# Minibinder design against a Rhizobium DUF6894 protein

The starting design is a 94-residue minibinder that sits against a DUF6894 domain-containing protein from an unclassified Rhizobium, mainly through binder helices 1 and 3. All structures and binding outcomes here are computational predictions, and none has been measured experimentally.

Target sequence: MPIYFLHIRHSDSVDEDLEGASFDTLDEATSNAAGALRELVAQNLRAARQIDIYGIEITDPTGAVVASVSVEDAVLRELYQKDR

Starting binder sequence: SQYWYLDAEPEEARVIESVAQLIYLAVGPGVRLEVEETDDGRVKIRVPDGEFDEETVELFVRIFRAGIRAYRQGDNSADEVLDLIEELAARLRR

On binder helix 1, V15, L22, L25 and A26 lie against target A48, V41, I51/Y54 and V75, respectively, while S18 and Q21 hydrogen-bond to the backbone of target R49 and I51. Binder Y71, on helix 2, covers target A47 and A48. On helix 3, binder A78, V81, L82 and I85 meet target A42, L45, R38 and V75. Binder D83 forms salt bridges with target R38 and R77, and E86 with target R77.

Mutations are always in the binder, and each variant is built on and compared with the best design so far.

## 1. A26G

A26G ranks worse than the starting design. The helix 1 alanine rests on target V75, which glycine hardly reaches, and binder L25 also loses target I51 and Y54. Removing the methyl group probably costs both hydrophobic contact and helix stability.

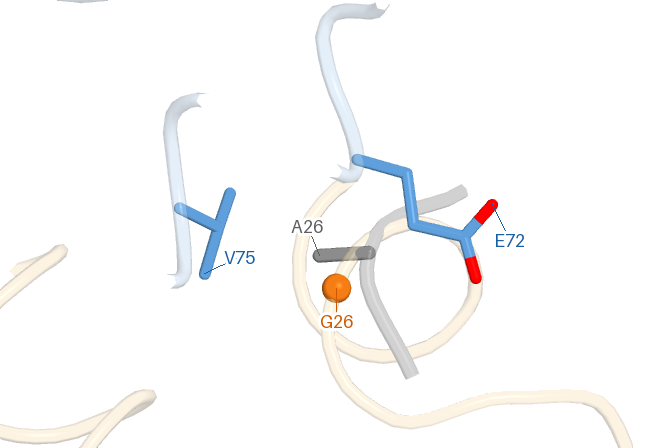
A26G beside target E72 and V75, with the old side chain in gray, the new one in orange and target residues in blue. The close-ups each come from a single predicted structure, whose polar contacts are dashed; only those that persist from model to model count as bonds in the text.

## 2. Y71W/V81F

Y71W/V81F ranks far worse. The original residues cover target A47, A48 and L45, but with both enlarged the model cannot place the binder reliably. Crowding is plausible, though neither mutation can be singled out.

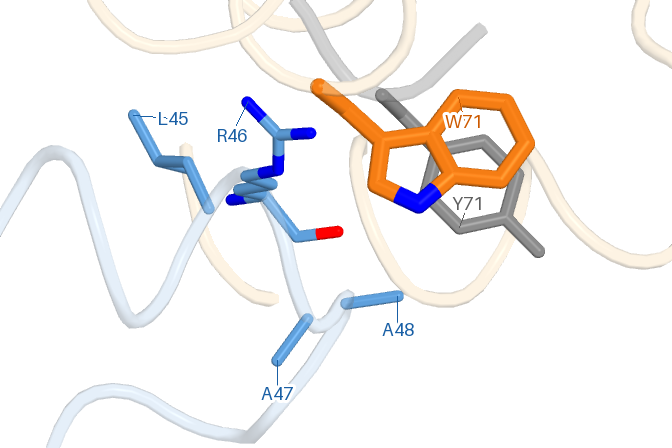
Y71W with target L45, R46, A47 and A48.

## 3. Y71F

Y71F leaves predicted binding about the same and is not kept. Phenylalanine lies over target A47 and A48 just as tyrosine does, suggesting that the hydroxyl adds little to this contact.

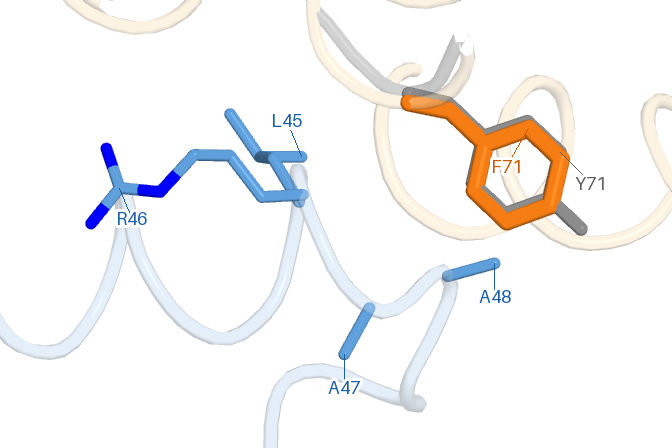
Y71F next to target L45 through A48.

## 4. V81M

V81M is predicted to weaken binding. Methionine still touches target L45, and binder D79 gains a salt bridge to target R38. However, binder Q21 loses its hydrogen bond to target I51, and L25 loses target I51 and Y54. The longer side chain on helix 3 may push helix 1 out of position, which would also fit the result for the variant containing V81F.

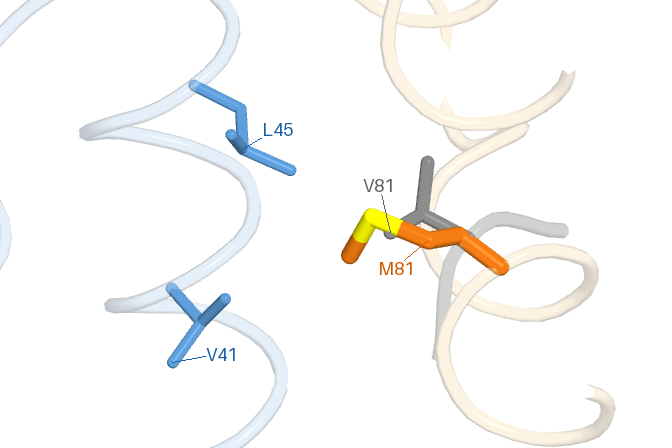
V81M with target V41 and L45.

## 5. S18A/E86A

S18A/E86A ranks better and becomes the best design so far. Position 18 gives up its hydrogen bond to target R49, and the alanine only grazes target L45 and the R49–I51 loop. Position 86 trades contact with target L76 and a salt bridge to target R77 for contact with target V75.

Those polar bonds are evidently dispensable. Alanine favors helices and is easier to bury than serine or glutamate, which may explain the gain, but the two contributions cannot be separated.

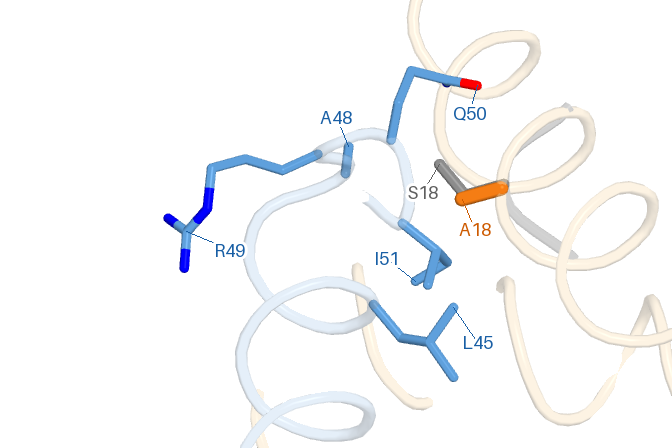
S18A among target L45, A48, R49, Q50 and I51.

## 6. R93K

With R93K, the ranking is essentially unchanged, and the mutation is not adopted. The arginine, at the end of helix 3, only brushes target L76, and lysine makes no lasting contact. Binder A86 also loses target V75, at no apparent cost.

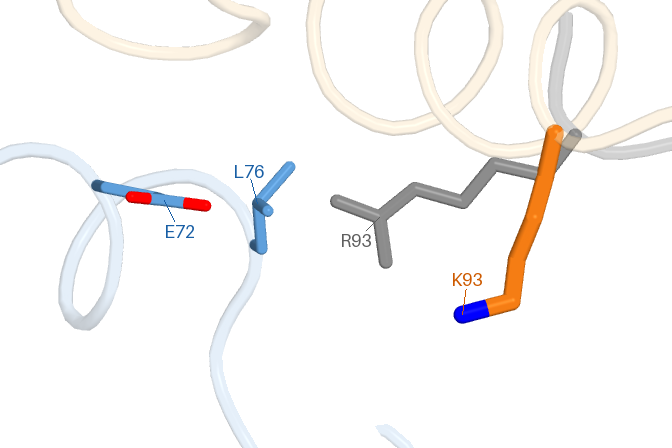
R93K near target E72 and L76.

## 7. R14Y/A70D/Y71W

R14Y/A70D/Y71W is predicted to bind more weakly. Position 14 loses a backbone hydrogen bond to target Q50, and the tyrosine just skims target A48. Position 70 loses its faint contact with target R46, while tryptophan 71 covers target R46 and A48 instead of A47 and A48.

Binder N76 and D79 gain polar bonds to target R46 and R38, but V15 and V81 both lose target L45. Uncovering that leucine may outweigh the new bonds, whichever mutation causes it.

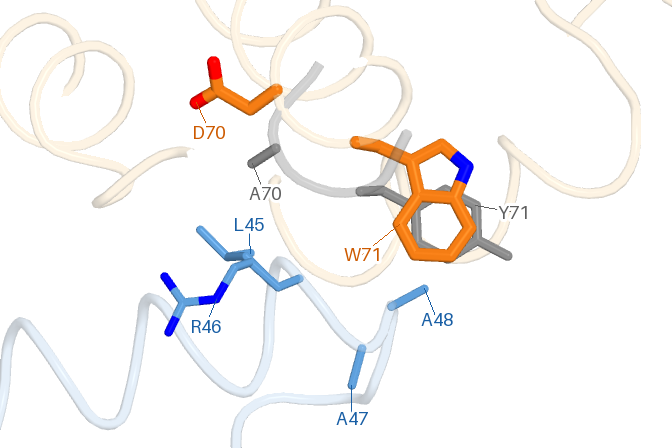
Y71W and A70D with target L45 through A48.

## 8. D79Q

D79Q is predicted to strengthen binding and joins S18A/E86A in the best design so far. The helix 3 aspartate lightly touches target R38 and K82, and glutamine only R38. Binder Y71 loses target A47, and A86 loses target V75. These contacts do not explain the gain, though glutamine's greater helix preference may contribute.

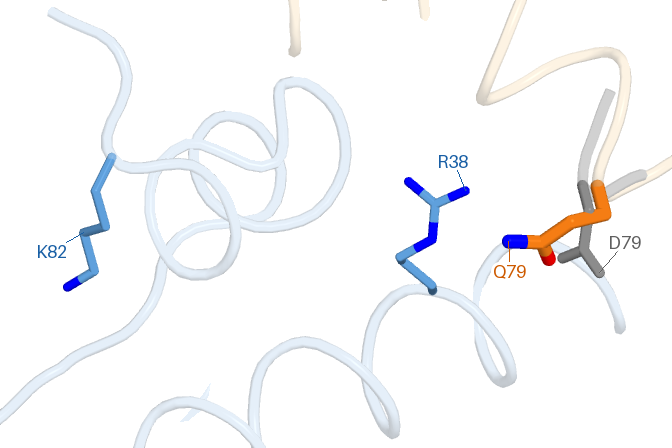
D79Q beside target R38 and K82.

## 9. A18R/L22E/D83L

A18R/L22E/D83L ranks far worse, and no dependable bound structure emerges. It puts a long, charged residue beside the target's R49–I51 loop, replaces the leucine against target V41 with an acid, and removes binder D83's salt bridges to target R38 and R77. Burying charge is a likely problem, but any of the three could contribute.

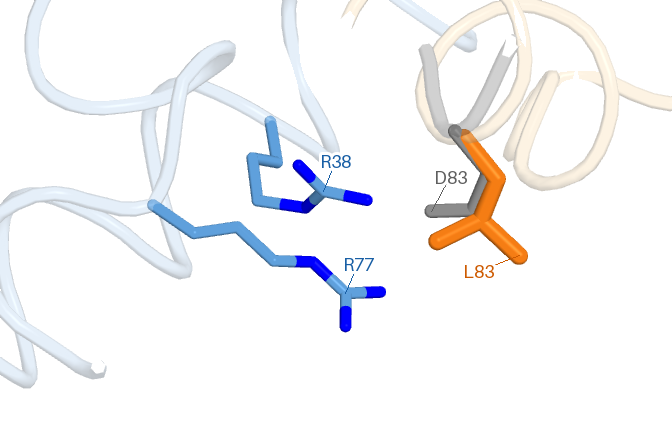
D83L with target R38 and R77, the variant superimposed on the earlier design's pose.

## 10. A18Q/L22Y/A26D

Predicted binding is much weaker for A18Q/L22Y/A26D, whose position on the target is uncertain. All three mutations lie on the contact face of helix 1. Glutamine and tyrosine add bulk near the target loop and target V41, and aspartate puts a charge where alanine met target V75. This face probably needs compact, nonpolar residues.

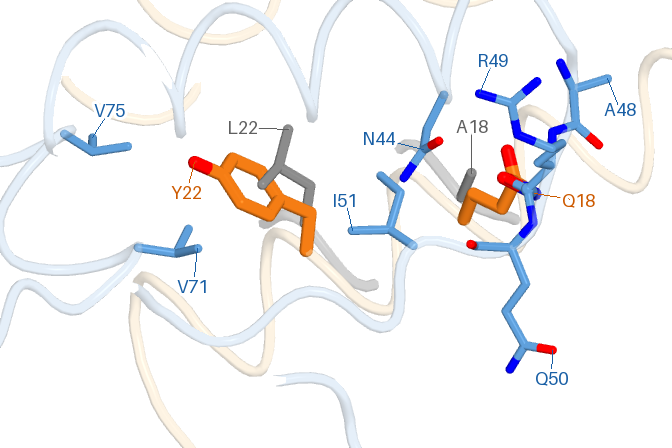
A18Q and L22Y with target N44, A48 through I51, V71 and V75.

## 11. Q79W/R93K

Q79W/R93K ranks worse. Tryptophan lies against target R38 and E39, where glutamine made only slight contact, and binder Y71 regains target A47. Lysine loses the salt bridge that binder R93 now makes with target E78.

R93K was neutral earlier, which casts suspicion on placing a large ring against charged residues. However, the lost salt bridge prevents a clean attribution.

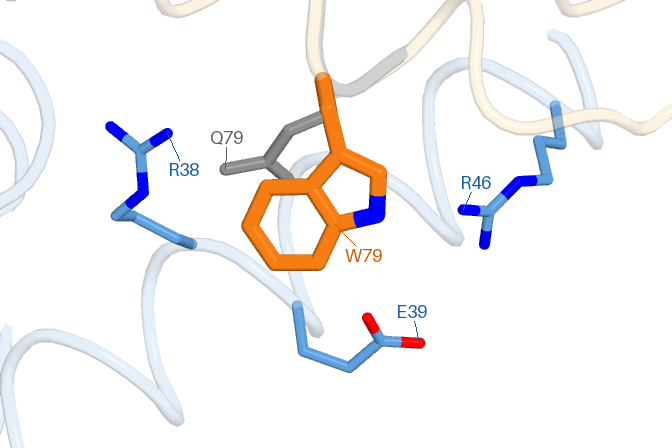
Q79W with target R38, E39 and R46.

## 12. V15I/Y71W

V15I/Y71W makes no clear difference to predicted binding and is set aside. Isoleucine keeps valine's contacts with target L45 and A48, and tryptophan keeps tyrosine's with target A48. Binder R14 gains a hydrogen bond to the backbone of target A48, and L22 reaches target L45. Tryptophan therefore can fit at 71, pointing toward its partner mutations in variants 2 and 7.

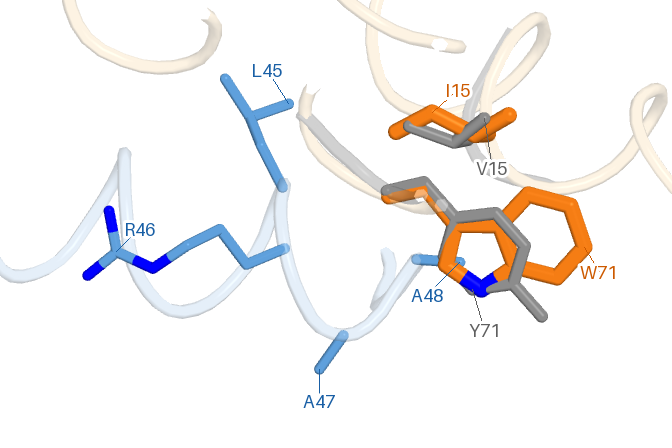
Y71W and V15I around target L45 through A48.

## 13. Q21N/A26V/Y71W

Q21N/A26V/Y71W is predicted to bind more tightly, and all three mutations enter the best design so far. Asparagine keeps the hydrogen bond to the backbone of target I51, though it loses glutamine's packing there. Valine extends position 26's contact from target V75 to L76 as well, and tryptophan stays on target A48. Binder R14 hydrogen-bonds to target A48, A18 settles against target Q50, and L22 reaches target L45.

Better filling of the V75/L76 patch is a plausible cause and agrees with the glycine result, but no variant isolates A26V.

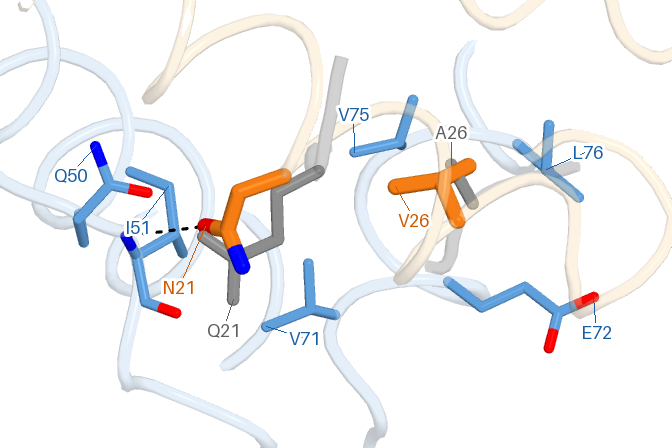
A26V and Q21N with target Q50, I51, V71, E72, V75 and L76.

## 14. R14F/L25I/I85K

R14F/L25I/I85K ranks far worse and yields no trustworthy complex. It replaces the arginine that bonds to target A48, changes the branching of the leucine against target I51 and Y54, and puts lysine against target V75. A charge on that hydrophobic patch is a likely liability, although the effects are confounded.

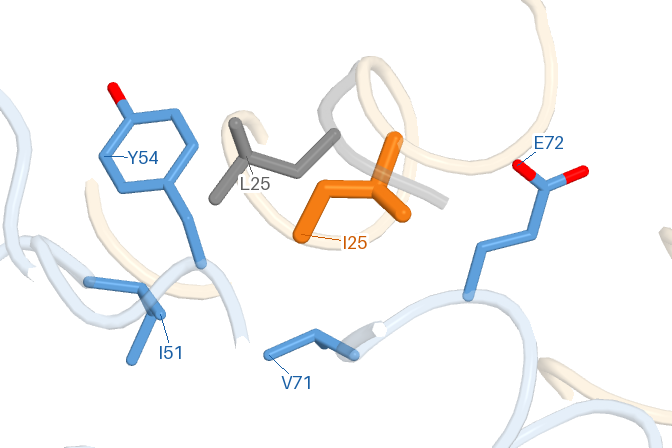
L25I with target I51, Y54, V71 and E72, the variant overlaid on the earlier design's pose.

## 15. R65D/D75S/I85V

R65D/D75S/I85V ranks about level with the best design so far, which stands. Position 65 stays clear of the target, and loop position 75 grazes target R46 as either residue. Valine 85 no longer holds contact with target V75, and binder L22 loses target L45 and I51. New contacts, binder L82 with target V41 and a salt bridge from R93 to target E72, may compensate.

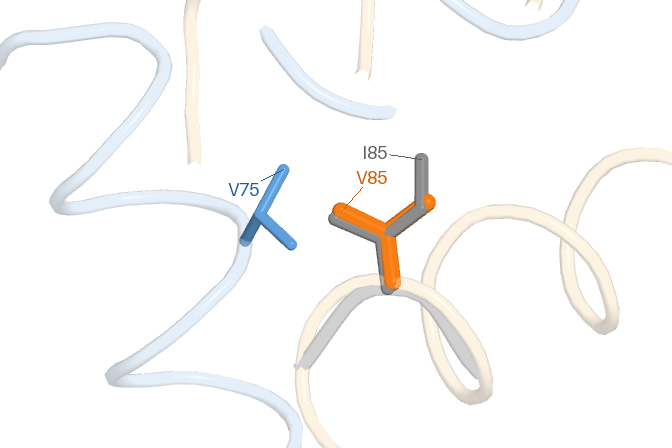
I85V beside target V75.

## 16. V15I

V15I alone has little predicted effect and is not retained. Isoleucine adds target L45 to valine's contact with target A48, so this helix 1 site seems to have room for another carbon without benefiting from it.

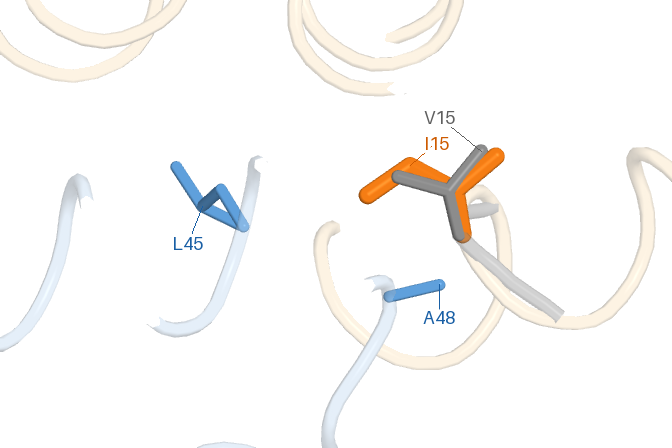
V15I with target L45 and A48.

## 17. R14P/R94Q

The ranking holds steady with R14P/R94Q, and neither mutation is kept. Proline loses arginine's hydrogen bond and close contact with target A48, merely brushing target A48 and Q50. Terminal position 94 makes no persistent contact either way. Binder R14's interactions thus appear optional.

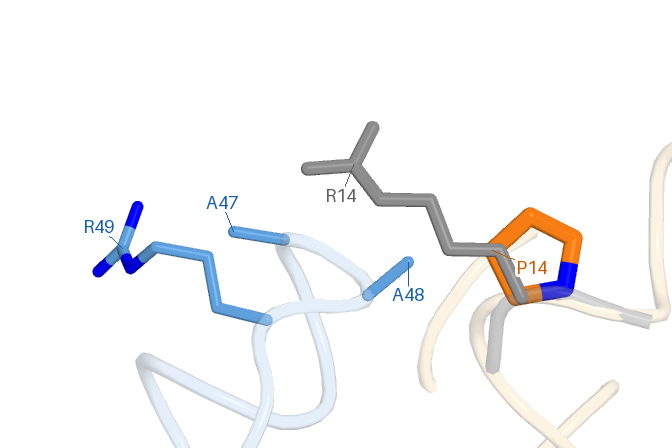
R14P near target A47, A48 and R49.

## 18. V15I/T56V/D83R

V15I/T56V/D83R is predicted to bind about as well as the best design so far and does not replace it. Isoleucine again reaches target L45 and A48, while position 56 on helix 2 stays off the interface. Arginine 83 loses the salt bridge to target R38 and only skims target K82. Binder V26 loses target L76, and L82 loses target V75.

Tolerance of this charge reversal suggests that the salt bridge matters little, and that the helix 1 mutations were the larger problem in variant 9.

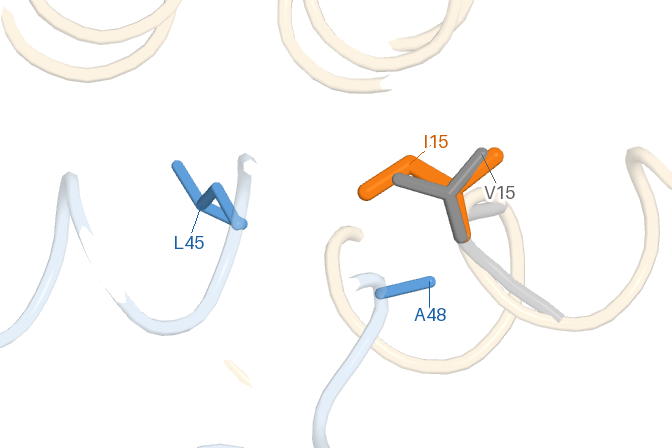
V15I against target L45 and A48.

## 19. R65D

R65D brings no appreciable change in rank and is not carried forward. Neither side chain at this helix 2 position engages the target steadily, which likely explains why its charge is unimportant.

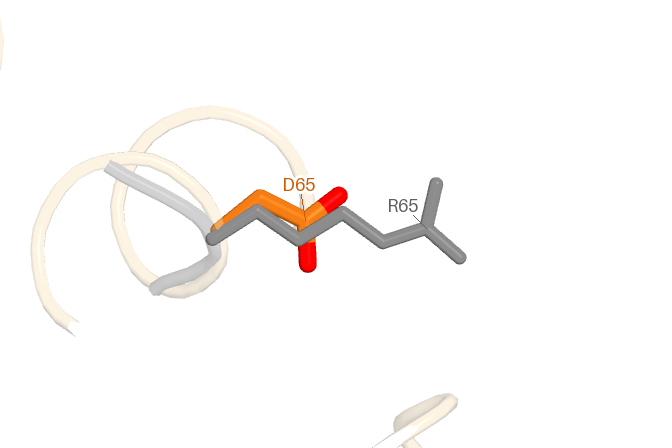
R65D, with no target residue close enough to draw.

## Final design

Variant 13 is the best overall, carrying S18A/Q21N/A26V/Y71W/D79Q/E86A. It ranks far better than the starting design, and its interface is predicted with confidence. In the final model, binder Q79 hydrogen-bonds to target R38, and A86 rests on target L76.

Final binder sequence: SQYWYLDAEPEEARVIEAVANLIYLVVGPGVRLEVEETDDGRVKIRVPDGEFDEETVELFVRIFRAGIRAWRQGDNSAQEVLDLIAELAARLRR

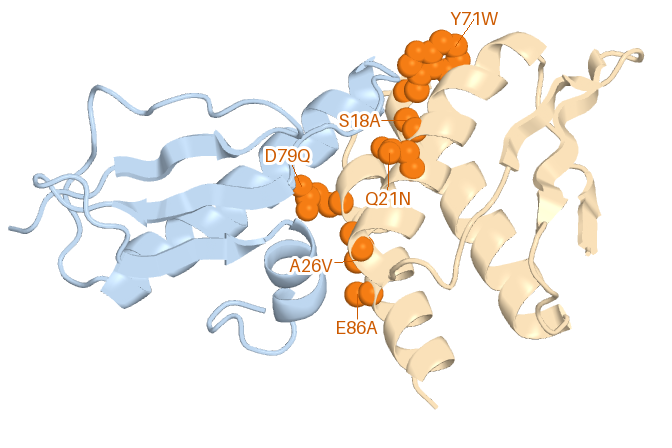
The final complex, with the target in pale blue, the binder in pale orange and side chains that differ from the start as orange spheres.

## What the predictions favor

The predictions favor close-fitting nonpolar side chains over the target's V41, L45, I51, Y54, V75 and L76. On binder helix 1, that means alanine at 18, leucine at 22 and 25, and valine at 26, with valine or isoleucine at 15. Asparagine or glutamine at 21 supplies a hydrogen bond to the backbone of target I51.

On binder helix 3, the favored set is valine at 81 against target L45, leucine at 82, isoleucine or valine at 85, and alanine at 78 and 86. Glutamine is preferred at 79, beside target R38. Binder position 71 accepts tyrosine, phenylalanine or tryptophan over target A48. Charges at binder 14, 65 and 83 appear negotiable.

The predictions disfavor glycine at binder 26 and methionine at 81. With less certainty, since the evidence comes from combined mutations, they also disfavor aromatic residues at 14, 79 and 81, bulky residues at 18 and 22, and charges at 18, 22, 26 and 85.